Mutations in a minibinder designed against DhaL

The surface covered by the binder was a largely helical face of DhaL, the ADP-binding subunit of phosphoenolpyruvate-dihydroxyacetone phosphotransferase from Gammaproteobacteria. It combined methionine and leucine side chains with small hydroxyl-bearing residues and positively charged lysines and arginines. All structures were computed, and every statement about binding was inferred from them without experimental measurement.

Target sequence: MNISPHHLPRFFKAINTELDSNADEIIGLDQAIGDGDHLTNLQRGLKAVQKIEVELSEMNWSDALMKIGMTLMSTMGGASGSLFGSFFLAMSKAAKGKTMDAQHLAAMFDAGVSSVKQRGKADIGEKTMLDSLIPACESLKQDVATNQDLAVTVANLKQAAEKGMLSTEAMVATKGRASFLGERARGHLDAGARTSQLIISVIADEVIHIQNEN

Starting sequence of the 92-residue minibinder: KESKMLRDLKRRLRRLRGGGGDDEREALVEVFEELISRHPDEFSKYFDSEGEAHNYFRQFLNDFEENGGDFNLDDVEDALEAIVDFFDDDDQ

This is the structural model for those sequences.
């Protein structure tokens, strides 16, 4: 795998483009059962990270991930900032002193997911971003453990994230504002699960693009 | 189980509640400076000096203020607790 911090501007551009392209849907989901500010907060954090992307591209992975996490915490605000920031800080700790390969990437992602579970006091099935992150993490860990082909690994990762995201439609929420809706939350996807799935999918596609350029 | 540094942070933040404006920012700066000074082993894993750590936290506050965040202690507290958990090494 040939991914370095020099590729971060490409990842940020791909993420911003994907969120912009799906903005009406995400806003609609968040207005239906959420607080109505999820996309705004996420985009504010991503813009702040993008402003420092040149500095990030000169860092090692651990330092870049730490800086991303610290920036998201200060600029996204609220519980979302804490959760997204914690994800990247945990990945930074797991990446310290290690080369970027598939095995270490899976370990980093797993550390990020575990941190979100602890900070958010939630688990799969509770109608949160974890419903996308956990299936994606399990798919990645399995395919890395079996030395699966990269193209197949990426396809499986994207499918697992999407399936997890779609499964939130049937769920009743236990956290946040949606928890007060009870059964009325059913029939609506979770906005955080949708944004997480979109981010995972577009990063995975960009990894394949980068590998195919050589 | 809360670490000593996290309990120290929570105690200091509790004393700040009810404040506002520039006085609250300076109080937060002092909290960071004391945490770094009292917990040097935790911070030295990620910063080459106390000065570097101080600069990082001052920039954190600048970002928070510049991007439309206010010094709402509930939001700041969540972020600071996550940061303190990051610097608190579980390898003891």
């Amino acid at each position: 795998m040939n991914i370095s911090p020099h590729h971060l501007p490409r990842f940020f551009k791909a993420i911003n483009t994907e969120l912009d392209s799906n903005a009406d849907e995400i806003i609609g989901l968040d207005q239906a059962i959420g607080d109505g500010d999820h996309l705004t907060n996420l985009q504010r954090g991503l813009k702040a990270v993008q402003k420092i992307e040149v500095e990030l591209s000169e860092m090692n992975w651990s330092d870049a991930l730490m800086k991303i996490g610290m920036t998201l915490m200060s600029t996204m605000g609220g519980a979302s900032g804490s959760l997204f920031g914690s994800f990247f800080l945990a990945m930074s700790k797991a990446a310290k002193g290690k080369t970027m390969d598939a095995q270490h990437l899976a370990a980093m992602f797993d550390a990020g997911v575990s941190s979100v579970k602890q900070r958010g006091k939630a688990d799969i099935g509770e109608k949160t971003m974890l419903d996308s992150l956990i299936p994606a993490c399990e798919s990645l860990k399995q395919d890395v453990a079996t030395n699966q082909d990269l193209a197949v690994t990426v396809a499986n990762l994207k499918q697992a994230a999407e399936k997890g995201m779609l499964s939130t439609e049937a769920m009743v929420a236990t956290k946040g504002r949606a928890s007060f809706l009870g059964e009325r939350a059913r029939g609506h996807l979770d906005a955080g699960a949708r944004t997480s799935q979109l981010i995972i999918s577009v990063i995975a596609d960009e990894v394949i693009h980068i590998q195919n350029e050589n | 189980k809360e670490s000593k540094m996290l309990r120290d942070l929570k105690r200091r933040l509790r004393r700040l509640r009810g404040g506002g404006g520039d006085d609250e920012r300076e109080a937060l700066v002092e909290v960071f400076e004391e945490l770094i000074s009292r917990h040097p082993d935790e911070f030295s894993k990620y910063f080459d000096s106390e000065g570097e750590a101080h600069n990082y936290f001052r920039q954190f506050l600048n970002d928070f203020e510049e991007n439309g965040g206010d010094f709402n202690l509930d939001d700041v507290e969540d972020a600071l607790e996550a940061i303190v958990d990051f610097f608190d090494d579980d390898d003891q």

The starting binder met this face with helix 4, helix 5 and a loop. Each variant was made from the best design at that point, called the current lead, and was compared with it. All mutations were in the binder.

The F60K variant was expected to be a much weaker binder than the starting design. Phe60, on binder helix 4, had rested against target Met73 and Ser74, whereas the lysine variant could not be placed reliably on the target. A charged group was probably costly where an aromatic ring had covered a methionine.

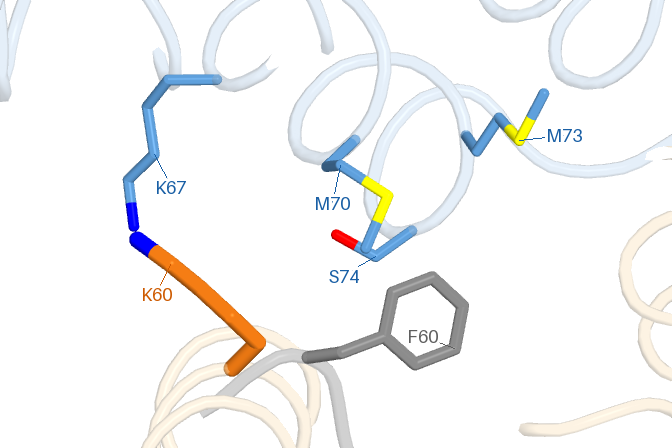
F60K, laid onto the earlier design's pose, is shown near target Lys67, Met70, Met73 and Ser74, with the old side chain gray, the new one orange and target residues blue. The close-ups each come from a single predicted structure, whose polar contacts are dashed; the text counts only contacts that most of the models share.

K45E left predicted binding about the same and was not kept. In the binder's loop, Lys45 had formed a hydrogen bond from its backbone to target Lys96, and Glu45 instead lay against that lysine and formed a salt bridge. An exposed ion pair competes with water, which may explain the lack of benefit.

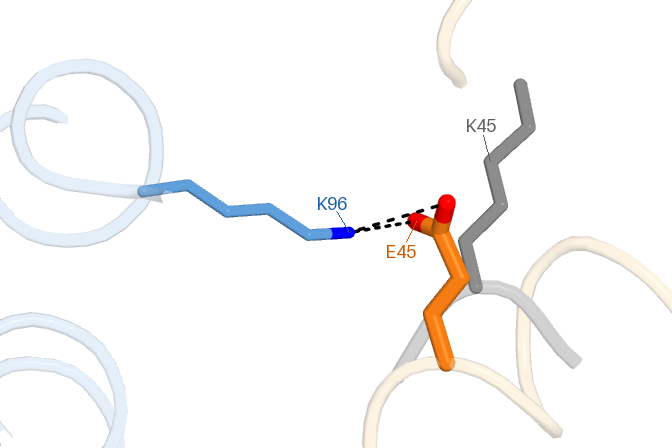
K45E is shown with target Lys96.

The combination K45Q+F64Y+A82V was expected to be a stronger binder and became the current lead. Binder Gln45 kept the backbone hydrogen bond to target Lys96. Binder Phe64 had packed against target Ser74, while Tyr64 only grazed Met73, Ser74, Gly77 and Gly78. On helix 5, replacing Ala82 with valine extended its contacts from target Met73 to include Ser82, Ser86 and Arg119. This fuller packing was a plausible source of the gain, although no mutation was isolated.

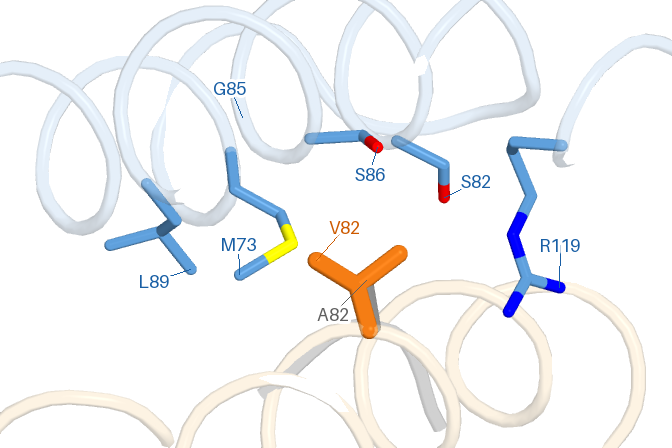
A82V is shown among target Met73, Ser82, Gly85, Ser86, Leu89 and Arg119.

With D78W, the design was expected to be a weaker binder. Asp78 of binder helix 5 had made only glancing contact with target Ser82 and Arg119, and tryptophan packed against both. The added contact may not have repaid the loss of a negative charge beside the arginine, or the ring may have been too bulky.

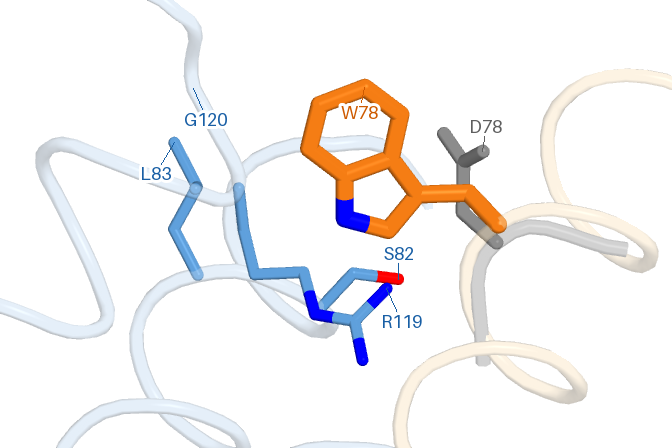
D78W is shown beside target Ser82, Leu83, Arg119 and Gly120.

A much weaker binder was predicted for A79V+F86L. Binder Val79 touched target Met73 as alanine had. Binder Leu86 retained contact with target Leu89 and the backbone hydrogen bond to Lys93, and it reached Ala90, but it lacked the phenylalanine's packing against Met66 and Lys93. Elsewhere, binder Ile83 lost contact with target Met73, and binder Asp85 lost its backbone hydrogen bond to target Lys93. Removal of the ring was a likely cause, though the β-branched valine could also have disturbed the helix.

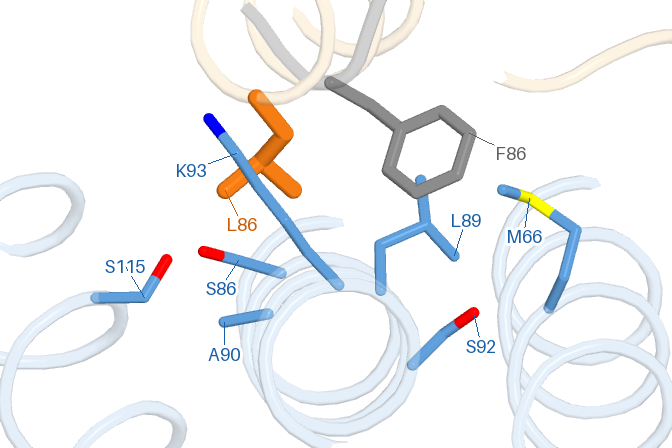
F86L is shown with target residues including Met66, Leu89, Ala90 and Lys93.

Q45L+Y46L+E81Y was expected to bind more weakly than the current lead. Binder Leu45 lost the backbone hydrogen bond to target Lys96, while Leu46 packed against target Met66 where tyrosine had only brushed Lys93 and Lys96. At binder position 81, a salt bridge to target Arg119 gave way to a backbone hydrogen bond. Binder Tyr56 also left target Met66, and the bond from binder Asp85 to target Lys93 disappeared. Together these losses apparently outweighed the new hydrophobic contact.

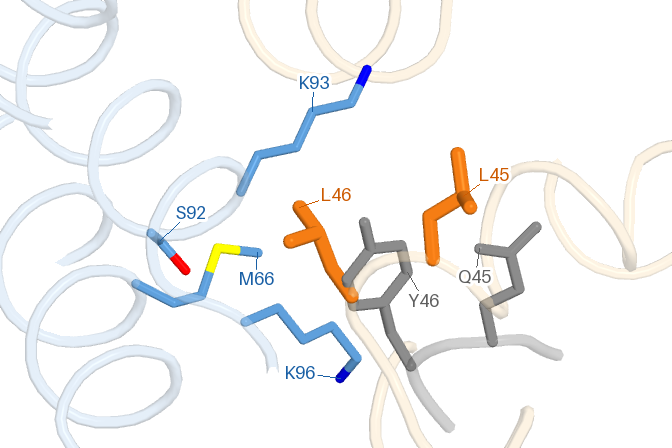
Y46L and Q45L are shown near target Met66, Ser92, Lys93 and Lys96.

For L6M+D78E, the prediction was a stronger binder, and both mutations were carried forward. Position 6, on binder helix 1, had no consistent target contact before or after. Glu78, longer than aspartate by a methylene group, packed against target Ser82 and Arg119. Unlike tryptophan, it gained this reach while keeping a charge complementary to arginine. That suggested an explanation, but an effect of Met6 within the binder could not be excluded.

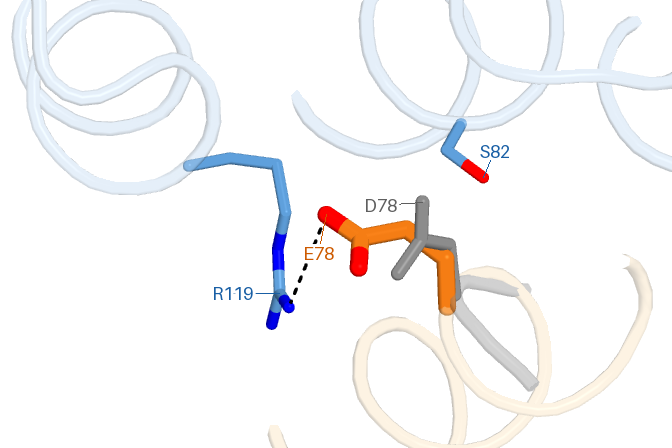
D78E is shown with target Ser82 and Arg119.

The variant F60M+E78D+E81D was expected to be a far weaker binder. Binder Phe60 had covered target Met70, Met73 and Ser74, of which Met60 retained only Ser74. Binder Asp78 returned to marginal contact with target Ser82 and Arg119, whereas Asp81 kept the salt bridge to that arginine and also packed against it. Binder Tyr64 gained a hydrogen bond to the backbone of target Met73, and binder Val82 gained contact with target Ser82, but binder Asp85 lost its bond to target Lys93. Reduced packing at positions 60 and 78 may have dominated.

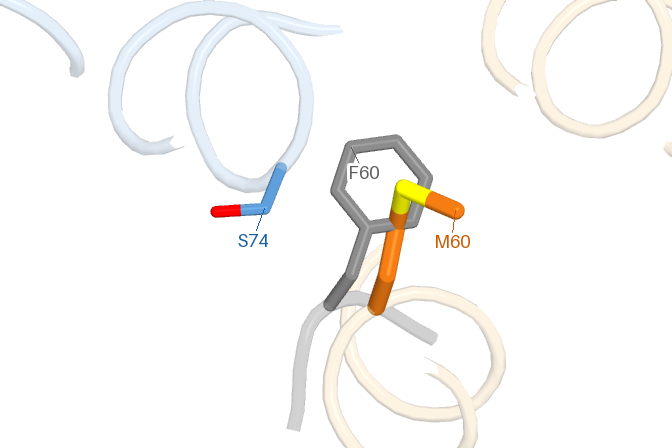
F60M is shown near target Ser74, with the old binder laid onto the new pose.

N67Q was expected to bind about as well as the current lead. Glutamine on binder helix 4 lay against target Arg44 and Thr75 just as asparagine had, so the longer amide found no new partner.

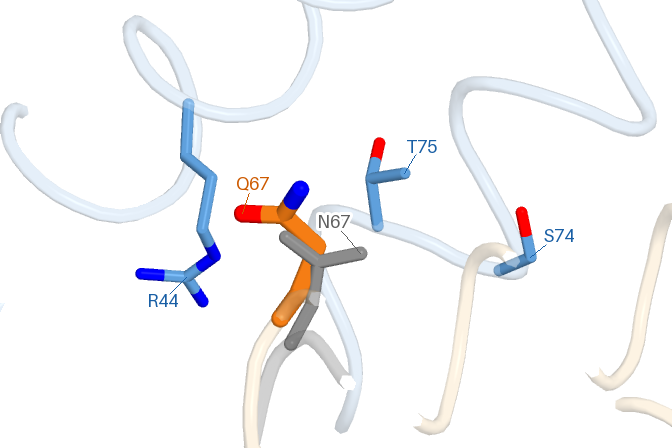
N67Q is shown with target Arg44, Ser74 and Thr75.

N67T, at the same position, also left expected binding essentially unchanged. Threonine preserved the contacts with target Arg44 and Thr75, suggesting that this site accepted neutral polar side chains of different shapes. The current lead kept Asn67.

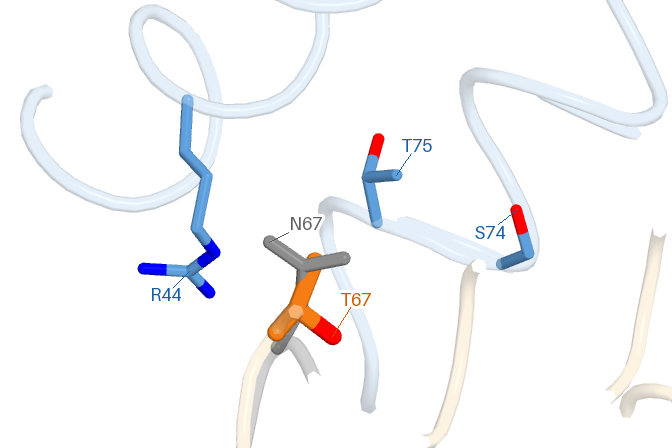
N67T is shown with target Arg44, Ser74 and Thr75.

The single mutation D63E was expected to give a stronger binder and was adopted. Asp63 on binder helix 4 had scarcely reached target Ser74, whereas Glu63 formed a hydrogen bond with it. Since the charge was unchanged, the benefit probably came from the extra length that brought the carboxylate within bonding distance.

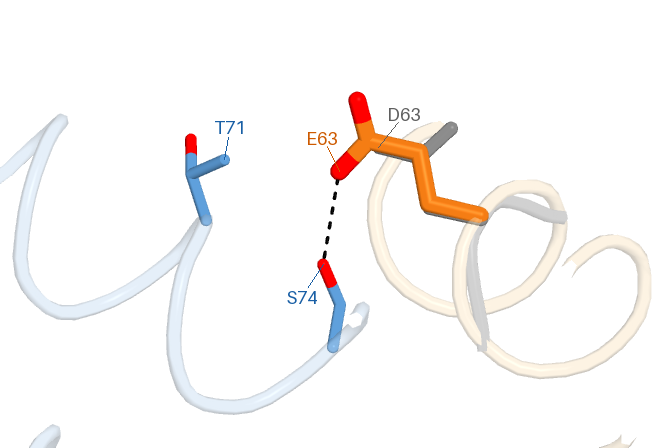
D63E is shown beside target Thr71 and Ser74.

F60I+E81R was expected to be a much weaker binder. In the current lead, Phe60 covered target Met70, Met73 and Ser74, and Glu81 paired with target Arg119. The variant gave no dependable binding arrangement, so its contacts could not be read. Isoleucine lacks the ring's broad face, and the new arginine might have repelled target Arg119, but these effects were not separated.

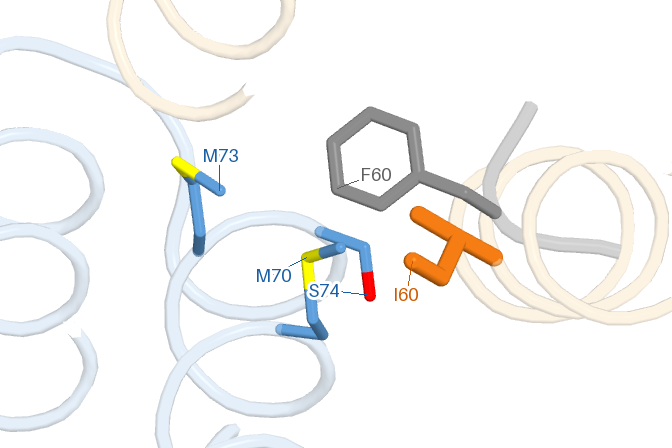
F60I is shown with target Met70, Met73 and Ser74.

A79F yielded a design expected to be a stronger binder, which became the current lead. Binder Ala79 had touched target Met73 and formed a backbone hydrogen bond to target Ser82, and Phe79 retained only the methionine contact. The contacts alone therefore did not explain the gain. The ring may have covered Met73 more fully, as aromatic groups often pack well against methionine sulfur.

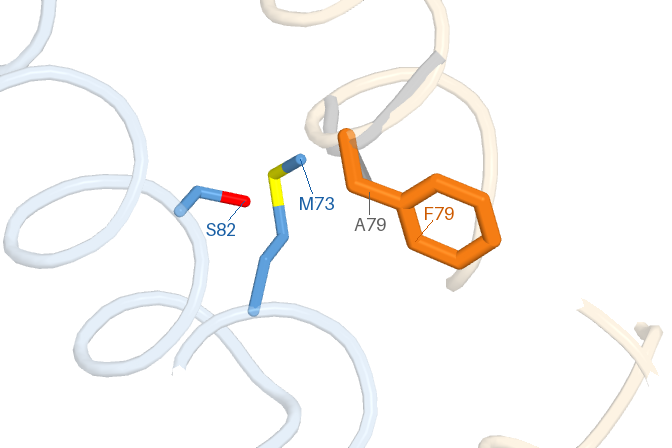
A79F is shown next to target Met73 and Ser82.

After V84A, the binder was expected to be far weaker. Neither valine nor alanine at this helix 5 position made lasting contact with the target. Nevertheless, binder Phe60 lost its packing against target Met70, binder Glu63 its packing against target Ser74, and binder Asp85 its bond to target Lys93. New hydrogen bonds from binder Glu78 to target Ser82 and from the binder's Glu81 backbone to target Arg119 did not compensate. Val84 may have supported the fold that held the binding helices in position.

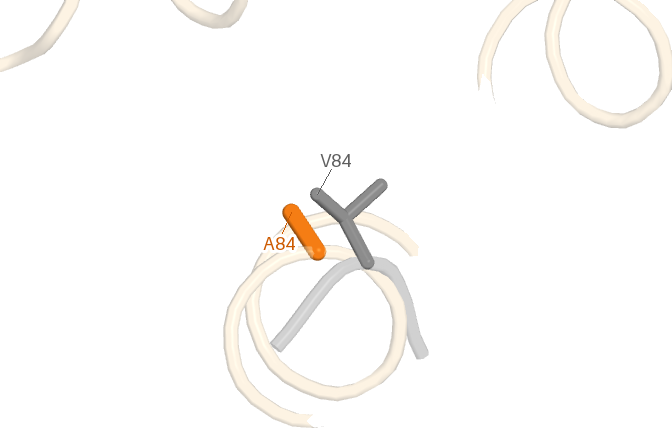
V84A is shown with no target residue close enough to be drawn.

F60M on its own was expected to be a weaker binder. Binder Met60 kept contact with target Met70 but gave up Met73 and Ser74. Hydrophobic character alone thus seemed insufficient, probably because a slender, flexible chain could not span the patch covered by the ring. This agreed with the earlier variants that had replaced Phe60.

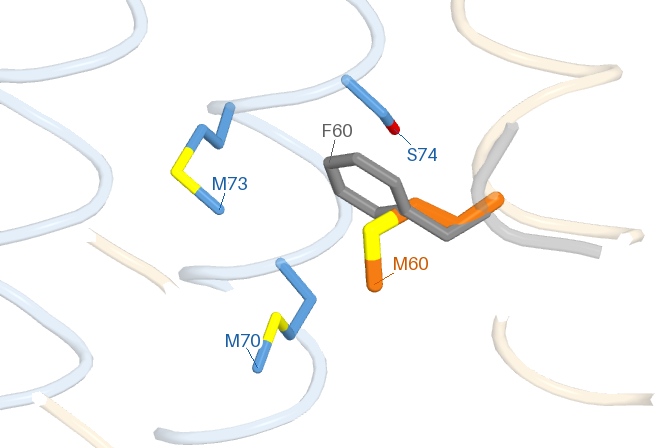
F60M is shown with target Met70, Met73 and Ser74.

Q59S made no appreciable difference to predicted binding and was not retained. Neither glutamine nor serine at this position on binder helix 4 engaged the target consistently, which fitted the neutral result.

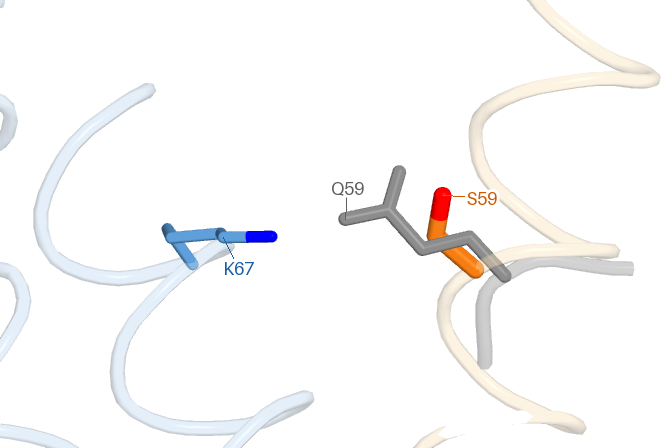
Q59S is shown near target Lys67.

Q59S+E63T+D85E was expected to be a much weaker binder. Binder Ser59 now brushed target Ser74 and Thr75. Binder Glu63 had packed against both and hydrogen-bonded to Ser74, whereas Thr63 bonded only to that serine's backbone. Binder Glu85 kept the backbone bond to target Lys93 and added a salt bridge to Arg119. Binder Glu52 also paired with target Lys67, and the backbones of binder Tyr56 and Phe60 gained hydrogen bonds to target Ser74. However, Tyr56 lost its packing against target Met66, and Phe60 against target Met70 and Met73. The binder appeared to have shifted, trading methionine coverage for less useful polar contacts. Q59S had been neutral alone, but the share of each mutation here remained unresolved.

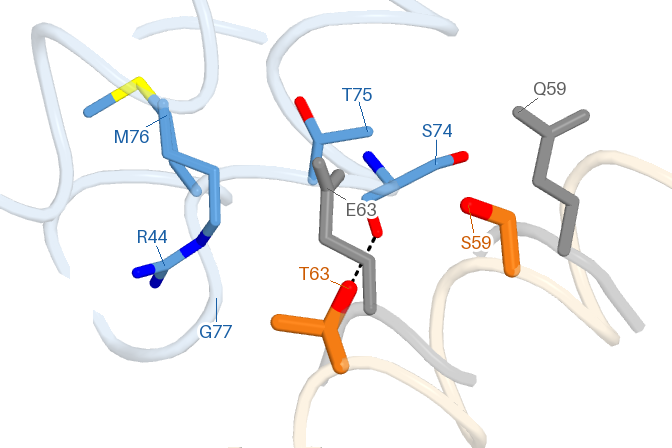
E63T and Q59S are shown near target Arg44, Ser74, Thr75, Met76 and Gly77, with the old binder laid onto the new pose.

The best design overall was the lead established by A79F. It carried L6M+K45Q+D63E+F64Y+D78E+A79F+A82V, had a confidently predicted interface, and was expected to be a much stronger binder than the starting design.

Final sequence: KESKMMRDLKRRLRRLRGGGGDDEREALVEVFEELISRHPDEFSQYFDSEGEAHNYFRQFLNEYEENGGDFNLDDVEEFLEVIVDFFDDDDQ

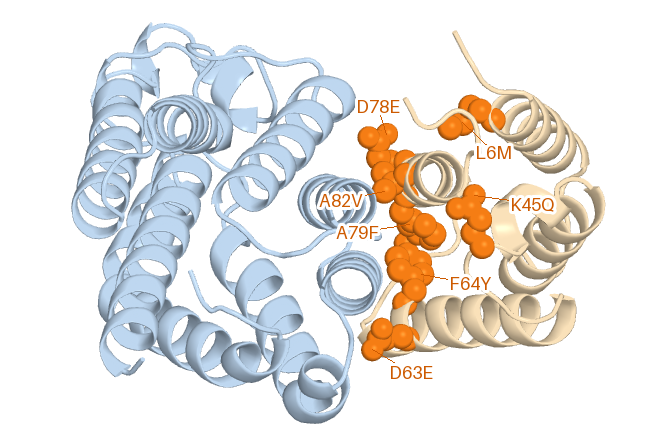
The whole final complex is shown with the target pale blue, the binder pale orange and the side chains that differ from the start as orange spheres.

Overall, the predictions favored aromatic and aliphatic coverage of target Met66, Met70 and Met73, supplied by binder Tyr56 and Phe60 on helix 4 and by Phe79, Val82, Ile83, Phe86 and Phe87 on helix 5. Single mutations supported phenylalanine at positions 60 and 79, while the evidence for Val82 and Phe86 came from combined mutations. Around this patch, the predictions favored acidic side chains long enough to reach their partners: binder Glu63 at target Ser74 and, less directly tested, binder Glu78 and Glu81 at target Arg119. Binder positions 59 and 67 tolerated the neutral polar replacements tried. The predictions disfavored replacing the binder's Phe60 ring, placing tryptophan at position 78, shrinking Val84 even though it lay outside the interface, and gaining polar contacts at the expense of packing against the target's methionines.